# Nanobody replacements at a modelled interface with PqqD

The target is coenzyme PQQ synthesis protein D (PqqD) from Cytobacillus firmus.

Target sequence: MESLRKETKIQINDDVYISRNDHNQLIILNLNTSMYFGLDSVGAVFWEYIKKHENVNAIINQLIQHFNVGEPIIRKDLENLVTQLKNKELVKIVN

Starting nanobody, numbered sequentially along the chain: QVQLVESGGGLVQPGRSLRLSCAASGYPVSSYYMAWYRQAPGKQRELVASISPLGNTNYADSVKGRFTISRDNGKNTVYLQMNSLKPEDTAVYYCNVGYGGYWGQGTQVTVSS

Co-folded model of the target and the binder:
Amino acid sequence: MESLRKETKIQINDDVYISRNDHNQLIILNLNTSMYFGLDSVGAVFWEYIKKHENVNAIINQLIQHFNVGEPIIRKDLENLVTQLKNKELVKIVN
Amino acid sequence: QVQLVESGGGLVQPGRSLRLSCAASGYPVSSYYMAWYRQAPGKQRELVASISPLGNTNYADSVKGRFTISRDNGKNTVYLQMNSLKPEDTAVYYCNVGYGGYWGQGTQVTVSS
Repeated sequence: MESLRKETKIQINDDVYISRNDHNQLIILNLNTSMYFGLDSVGAVFWEYIKKHENVNAIINQLIQHFNVGEPIIRKDLENLVTQLKNKELVKIVN
Repeated sequence: QVQLVESGGGLVQPGRSLRLSCAASGYPVSSYYMAWYRQAPGKQRELVASISPLGNTNYADSVKGRFTISRDNGKNTVYLQMNSLKPEDTAVYYCNVGYGGYWGQGTQVTVSS
């Protein structure tokens, strides 16, 4: 599981194609590997804030406000999700 | 309209166990952050445990190893299993949905000899 510092940046890889269905679920295609990766509606919110913000501190603050919950559970969710996204070559971690 | 109903509180001796239930209506518990808070007389409400829609849990240090939060999607219910209860666990326990800020009415837990 990735341990994410406040200043850490999470960058979406250039060769990623995203499709969204009617239930706010995402299907993400890595064009280099041809693999699919799916996100449910909660995961889609995480993806949107990862895409919109350049560092972990900003992402966490937005997620806390969106879900109205404390940082520890949000940080755990973000770290788990980022690990999965990195393992699928959808994002990279820049320290 | 979200409604949360807590149950399972009571008077128990130290060292015993209780299981609290939070039955939710109006939305699936699997889609939201759910939490248990507690408030003792004269104290601020404090977070006890939370469970994320992504499956992660978090606990206050004072209850780690003794309490377990879980959910049953089929019954649309969140649970708090409280083992090895201590007098300092005495409080009204509240179920909470973070999104939207909904709270139940609370259930009293009293741990006394």

All structures and binding outcomes described here are computational estimates, and none has been measured.

## CDR2 and the loops that flank it

The first candidate, S50N+P53V+Y99F, is predicted to bind much more weakly than the starting design, which serves as the template. In the template's CDR2, S50 grazes the target's I73 and P53 rests against the target's V42, while Y99 in CDR3 forms a backbone-to-backbone hydrogen bond with the target's F67. The candidate cannot be placed reliably on the target. Losing the rigid proline may disturb CDR2, but the replacements cannot be judged separately.

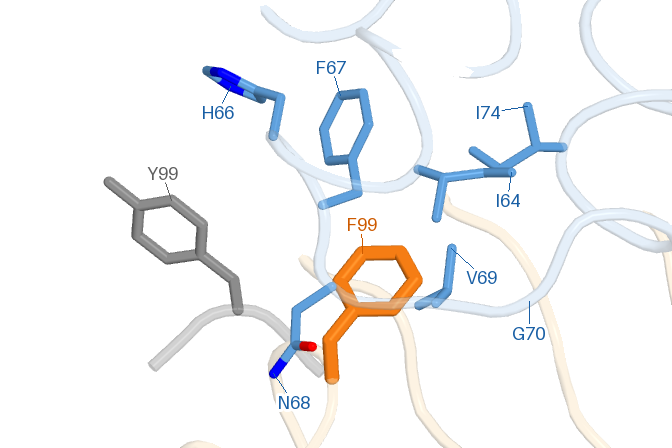
Y99F overlaid on the template's pose near target H66, F67 and N68, with the old side chain gray, the new one orange and target residues blue. Throughout, dashed lines are the polar contacts of just the one model drawn; the discussion ignores those that don't recur across predictions.

For Y33M+N56R, the predicted effect is strongly negative. Y33 in CDR1 lies against the target's F67, V69, I73 and I74 and hydrogen-bonds to its D77. N56 in CDR2 also bonds to D77 and leans on the target's K76. No dependable complex emerges for the candidate, possibly because methionine lacks the tyrosine hydroxyl and arginine brings a long, positive side chain close to K76.

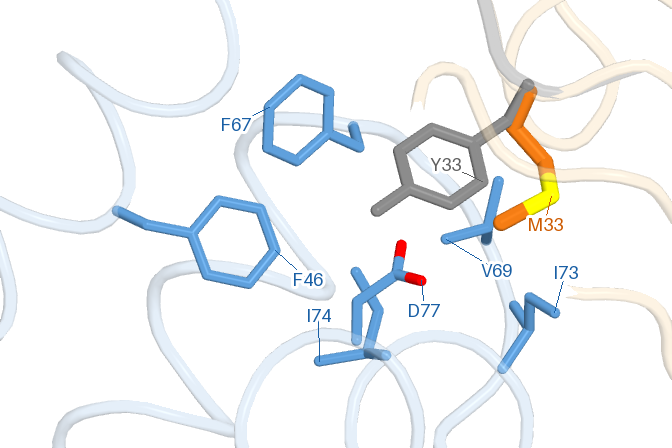
Y33M overlaid on the template's pose, among target F67, V69, I73, I74 and D77.

N56W+N58F greatly underperforms the template in silico. Both CDR2 asparagines face one target helix, N56 at K76 and D77, and N58 at I73. The candidate's binding mode is unresolved, so crowding by the aromatic rings is only a plausible explanation.

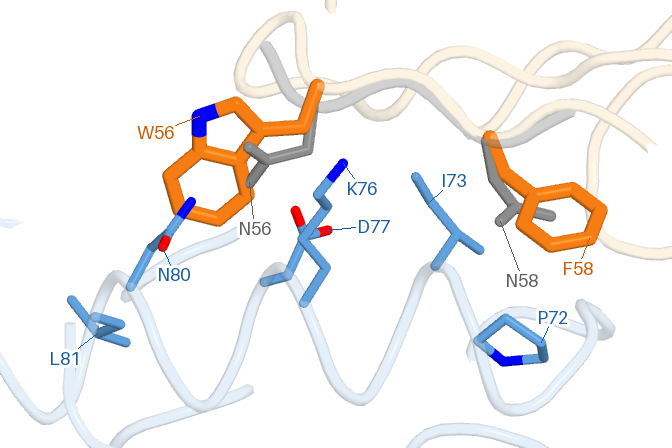
N56W+N58F overlaid on the template's pose, beside target I73, K76, D77 and N80.

S50R+N56S+Y99K gives a predicted gain and becomes the template. Where S50 only brushed the target's I73, the longer R50 lies against both V69 and I73. S56 preserves the contact with the target's K76 and the hydrogen bond to D77, and adds a bond to N80. K99 gives up the tyrosine's backbone bond to the target's F67 and makes only light contact with H66, F67 and N68. The added CDR2 contacts could account for the gain, although no replacement is tested alone.

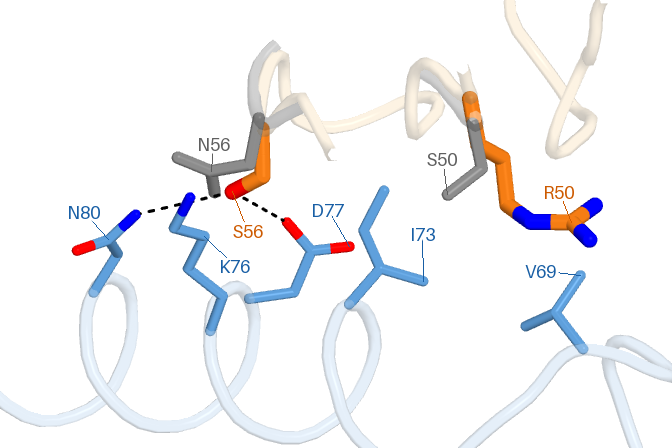
N56S and S50R with target V69, I73, K76, D77 and N80.

I51L+G100D is a better predicted binder than this template and is carried forward in its place. The binder's I51 had a marginal contact with the target's I73, whereas L51 has no persistent contact, and neither glycine nor aspartate at CDR3 position 100 engages the target consistently. The contacts do not explain the gain.

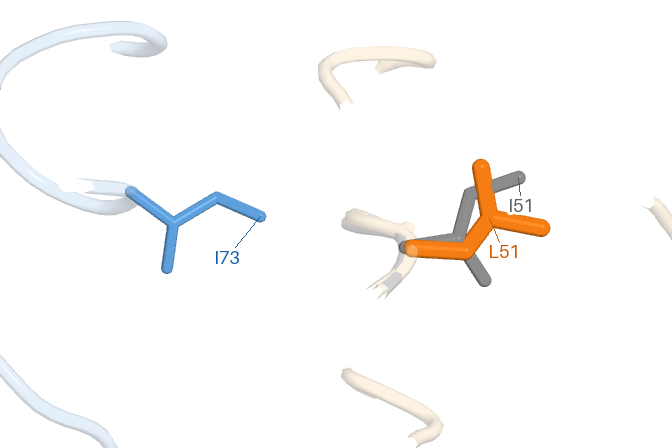
I51L near target I73.

With S56T, the binder is predicted to bind more weakly. Threonine reproduces the serine's contacts, lying against the target's K76 and hydrogen-bonding to D77 and N80. The loss is therefore not visible in the contacts; the added methyl group may make the fit less comfortable.

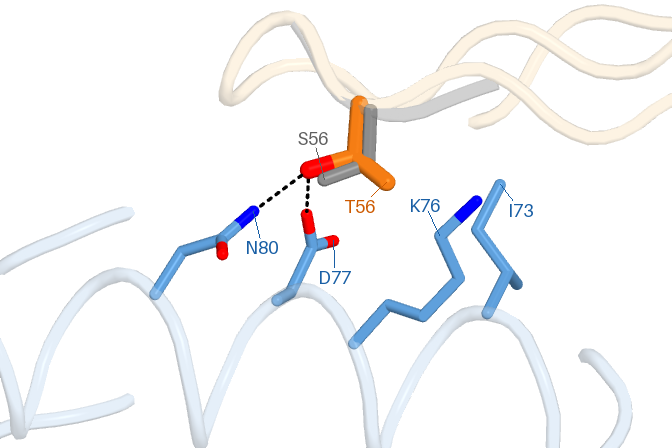
S56T beside target K76, D77 and N80.

P53M produces a large predicted loss. The binder's proline sits against the target's V42, and with methionine there is no trustworthy placement of the nanobody. Because this replacement stands alone, it shows that another hydrophobic side chain need not suffice. Proline probably helps shape the CDR2 turn, which would also fit the result for the earlier candidate containing P53V.

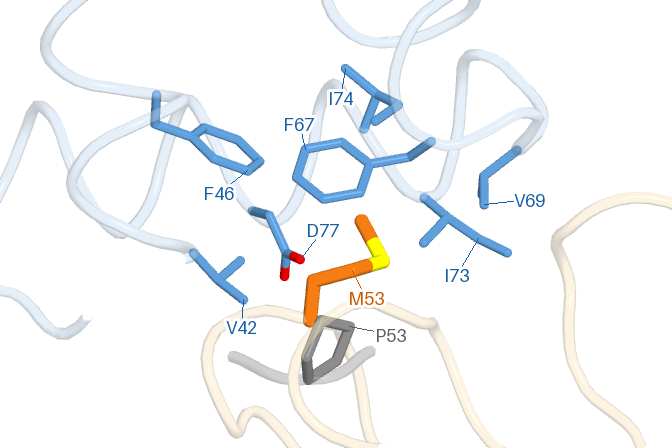
P53M with target V42, F46 and D77 among the surrounding residues.

## The hydrophobic surface around target F46 and I73

Y33L+L54F is a much poorer predicted binder than the template. The binder's Y33 covers the target's F67, V69, I73 and I74 while bonding to D77, and its L54 fits against V42, F46 and D77. The candidate yields no convincing arrangement of the two proteins. Leucine at 33 cannot make the tyrosine's hydrogen bond and phenylalanine at 54 needs more room, so either could contribute.

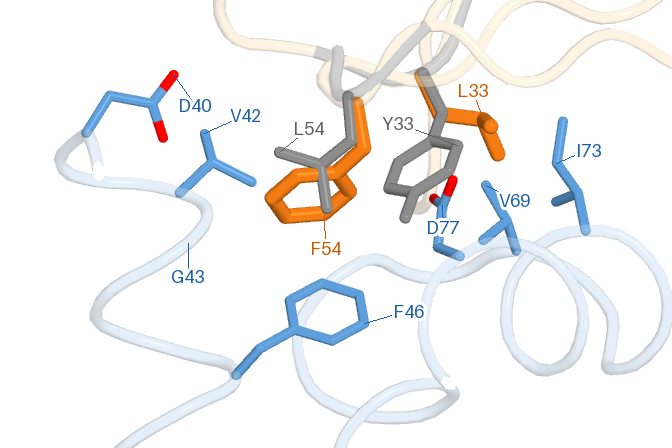
Y33L+L54F overlaid on the template's pose, near target V42, F46, V69, I73 and D77.

The predicted effect of Y33F+N58K is also strongly negative, and the position of the binder again remains uncertain. Phenylalanine keeps the ring of Y33 but lacks the hydroxyl that bonds to the target's D77. Lysine puts a charge where N58 lightly touches the target's nonpolar P72 and I73. The pairing leaves open which change matters more.

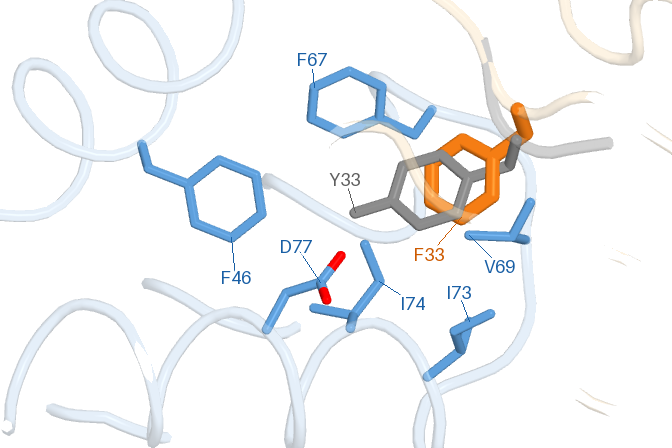
Y33F with target F67, V69, I73, I74 and D77.

N58I outperforms the template in silico and succeeds it. The asparagine in CDR2 only skims the target's P72 and I73, whereas isoleucine settles against I73. This single replacement suggests that a branched hydrocarbon suits the exposed nonpolar side chain of I73 better than a polar amide does.

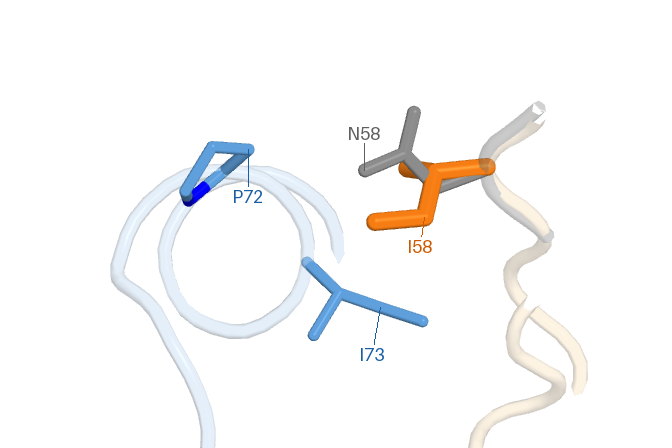
N58I next to target P72 and I73.

V29I leaves predicted binding essentially unchanged, and the template keeps its valine. Neither side chain at this CDR1 position makes lasting contact with the target, consistent with the extra carbon having little effect.

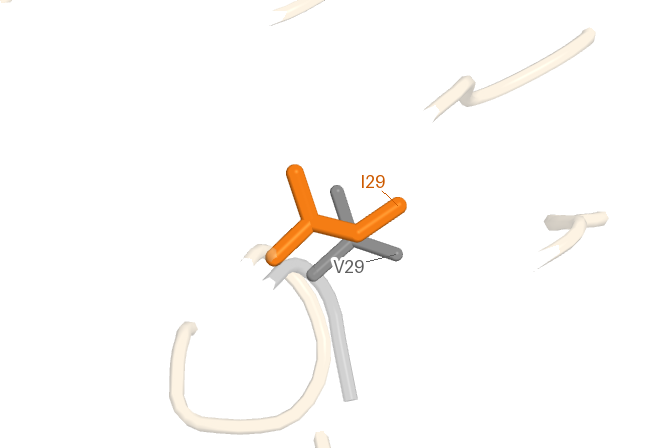
V29I, with no target residue close enough to be drawn.

Y33F+I58V+G98R is predicted to bind far more weakly. The binder's F33 still lies against the target's F67, V69 and I73 and also reaches I74, but the hydrogen bond to D77 is gone. V58 contacts the target's P72 and K76 as well as I73. In CDR3, the backbone bond from G98 to the target's N68 disappears, and R98 finds no stable partner. Retained nonpolar contact apparently does not compensate for the missing hydrogen bonds, though the loss cannot be assigned to one replacement.

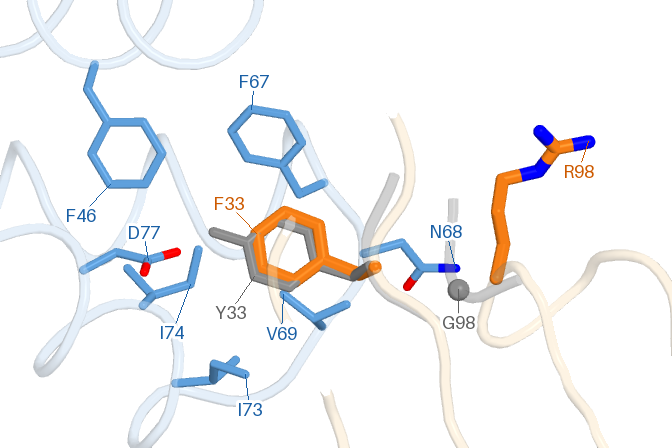
Y33F and G98R with target F67, N68, V69, I73 and D77.

## The polar site at target D77 and the CDR1 rim

S52K+S56G+T57H brings a large predicted loss. In the template, S52 lies against the target's I73 and hydrogen-bonds to D77, S56 bonds to D77 and N80, and the backbone of T57 bonds to K76. The candidate has no well-defined bound arrangement. It removes both serine hydroxyls, and although lysine could in principle pair with D77, it may be too long for a site that serine already reaches.

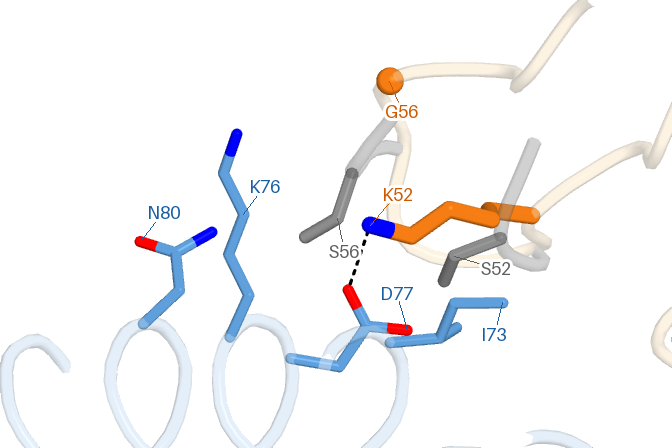
S52K and S56G facing target I73, K76, D77 and N80.

S31A+L54F+I58R underperforms by a wide margin in silico. Like the serine before it, A31 in CDR1 only grazes the target's V42. F54 retains the leucine's contacts with the target's V42, F46 and D77 and extends to G43. R58 touches the target's P72 in place of I73, and the unchanged S56 loses its bond to N80. The larger side chains may shift CDR2 along the target, but their individual effects are unknown.

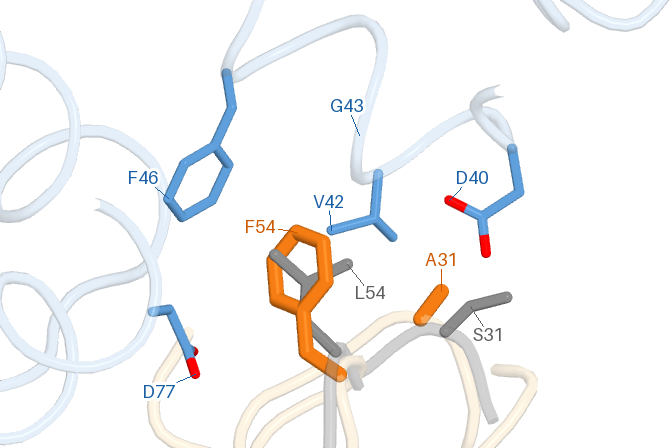
L54F and S31A near target D40, V42, G43, F46 and D77.

For S31H+G101N, the predicted effect is neutral, so the template stays. The binder's H31 brushes the target's S41 in addition to V42, while CDR3 position 101 has no sustained contact as glycine or asparagine. Both positions appear peripheral to the interface.

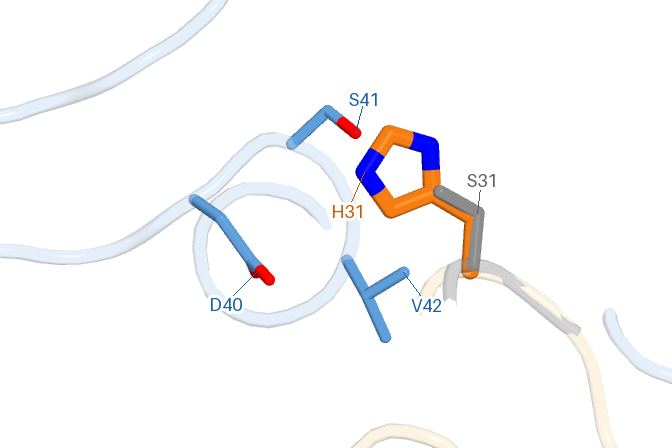
S31H beside target D40, S41 and V42.

P28D performs about as well as the template in silico and is not adopted. Neither proline nor aspartate at this CDR1 position holds a contact with the target. Unlike P53, this proline seems dispensable.

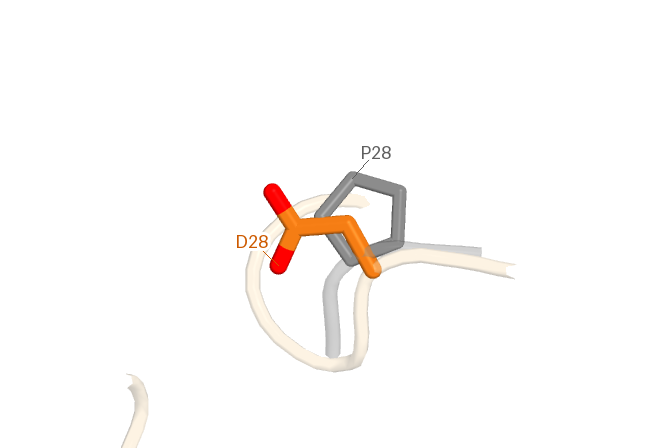
P28D, with no target residue within drawing range.

Combining the CDR1 replacements as P28D+S31H likewise gives no clear predicted change, and the template is retained. D28 remains out of steady contact, and H31 again makes only glancing contact with the target's S41 and V42.

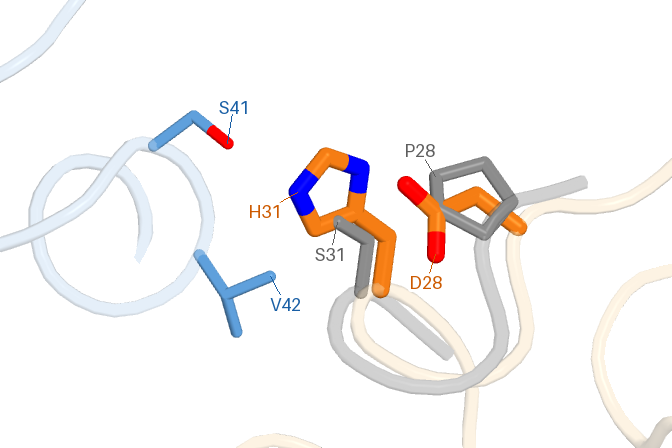
S31H and P28D, shown with target S41 and V42.

S56H is a far poorer predicted binder than the template. Histidine keeps the contact with the target's K76 and the hydrogen bond to D77, but it lies against N80 without the bond that serine makes. That bond cannot be the whole explanation at this position, since threonine keeps it and still gives a predicted loss. A close fit favoring a small, unbranched polar side chain would account for both results.

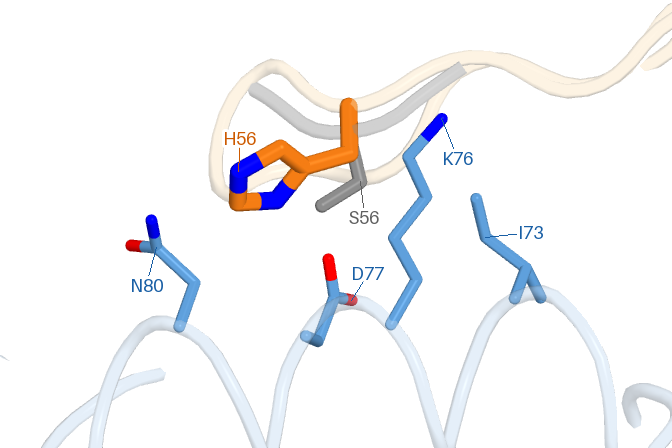
S56H against target K76, D77 and N80.

## The resulting interface

The best design carries S50R+I51L+N56S+N58I+Y99K+G100D. It is predicted to bind much more tightly than the starting nanobody, and its interface is modelled with confidence. In this complex, the binder's K99 hydrogen-bonds to the backbone of the target's H66 and uses its own backbone to bond to N68.

Final sequence: QVQLVESGGGLVQPGRSLRLSCAASGYPVSSYYMAWYRQAPGKQRELVARLSPLGSTIYADSVKGRFTISRDNGKNTVYLQMNSLKPEDTAVYYCNVGKDGYWGQGTQVTVSS

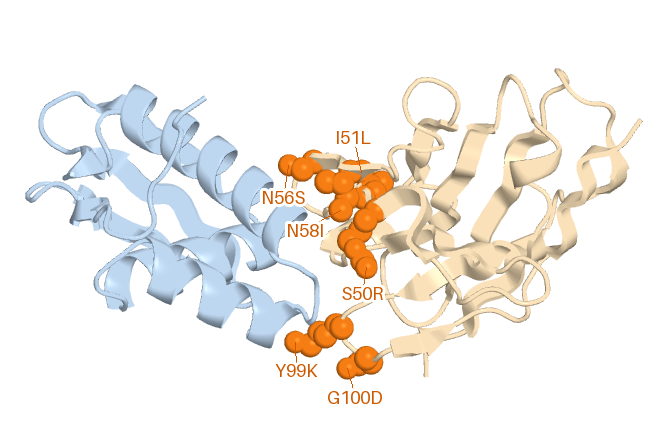
The whole final complex, with the target pale blue, the binder pale orange and side chains that differ from the start as orange spheres.

The predictions favor a binder that covers the target's nonpolar F67, V69 and I73 while supplying hydrogen bonds to D77. Tyrosine at binder position 33 does both, and every candidate that replaces it shows a large predicted loss, although always alongside other replacements. Serines at 52 and 56 complete the bonding to D77, with S56 also reaching the target's N80. Isoleucine at 58 is favored over asparagine against the target's I73, and the long side chain of R50, introduced within a combination, adds cover over V69 and I73.

Toward the target's V42 and F46, the favored arrangement keeps the binder's P53 and L54. Backbone bonds from T57 to the target's K76, and from G98 and K99 to its N68, complete the interface. Binder positions 28, 29, 31 and 101 tolerate the replacements tried without predicted benefit. The clearest changes to avoid are methionine at 53 and threonine or histidine at 56, each unfavorable alone. Evidence from combinations also argues against losing the Y33 hydroxyl, enlarging positions 52, 54 or 98, and placing an aromatic or positively charged side chain at 58.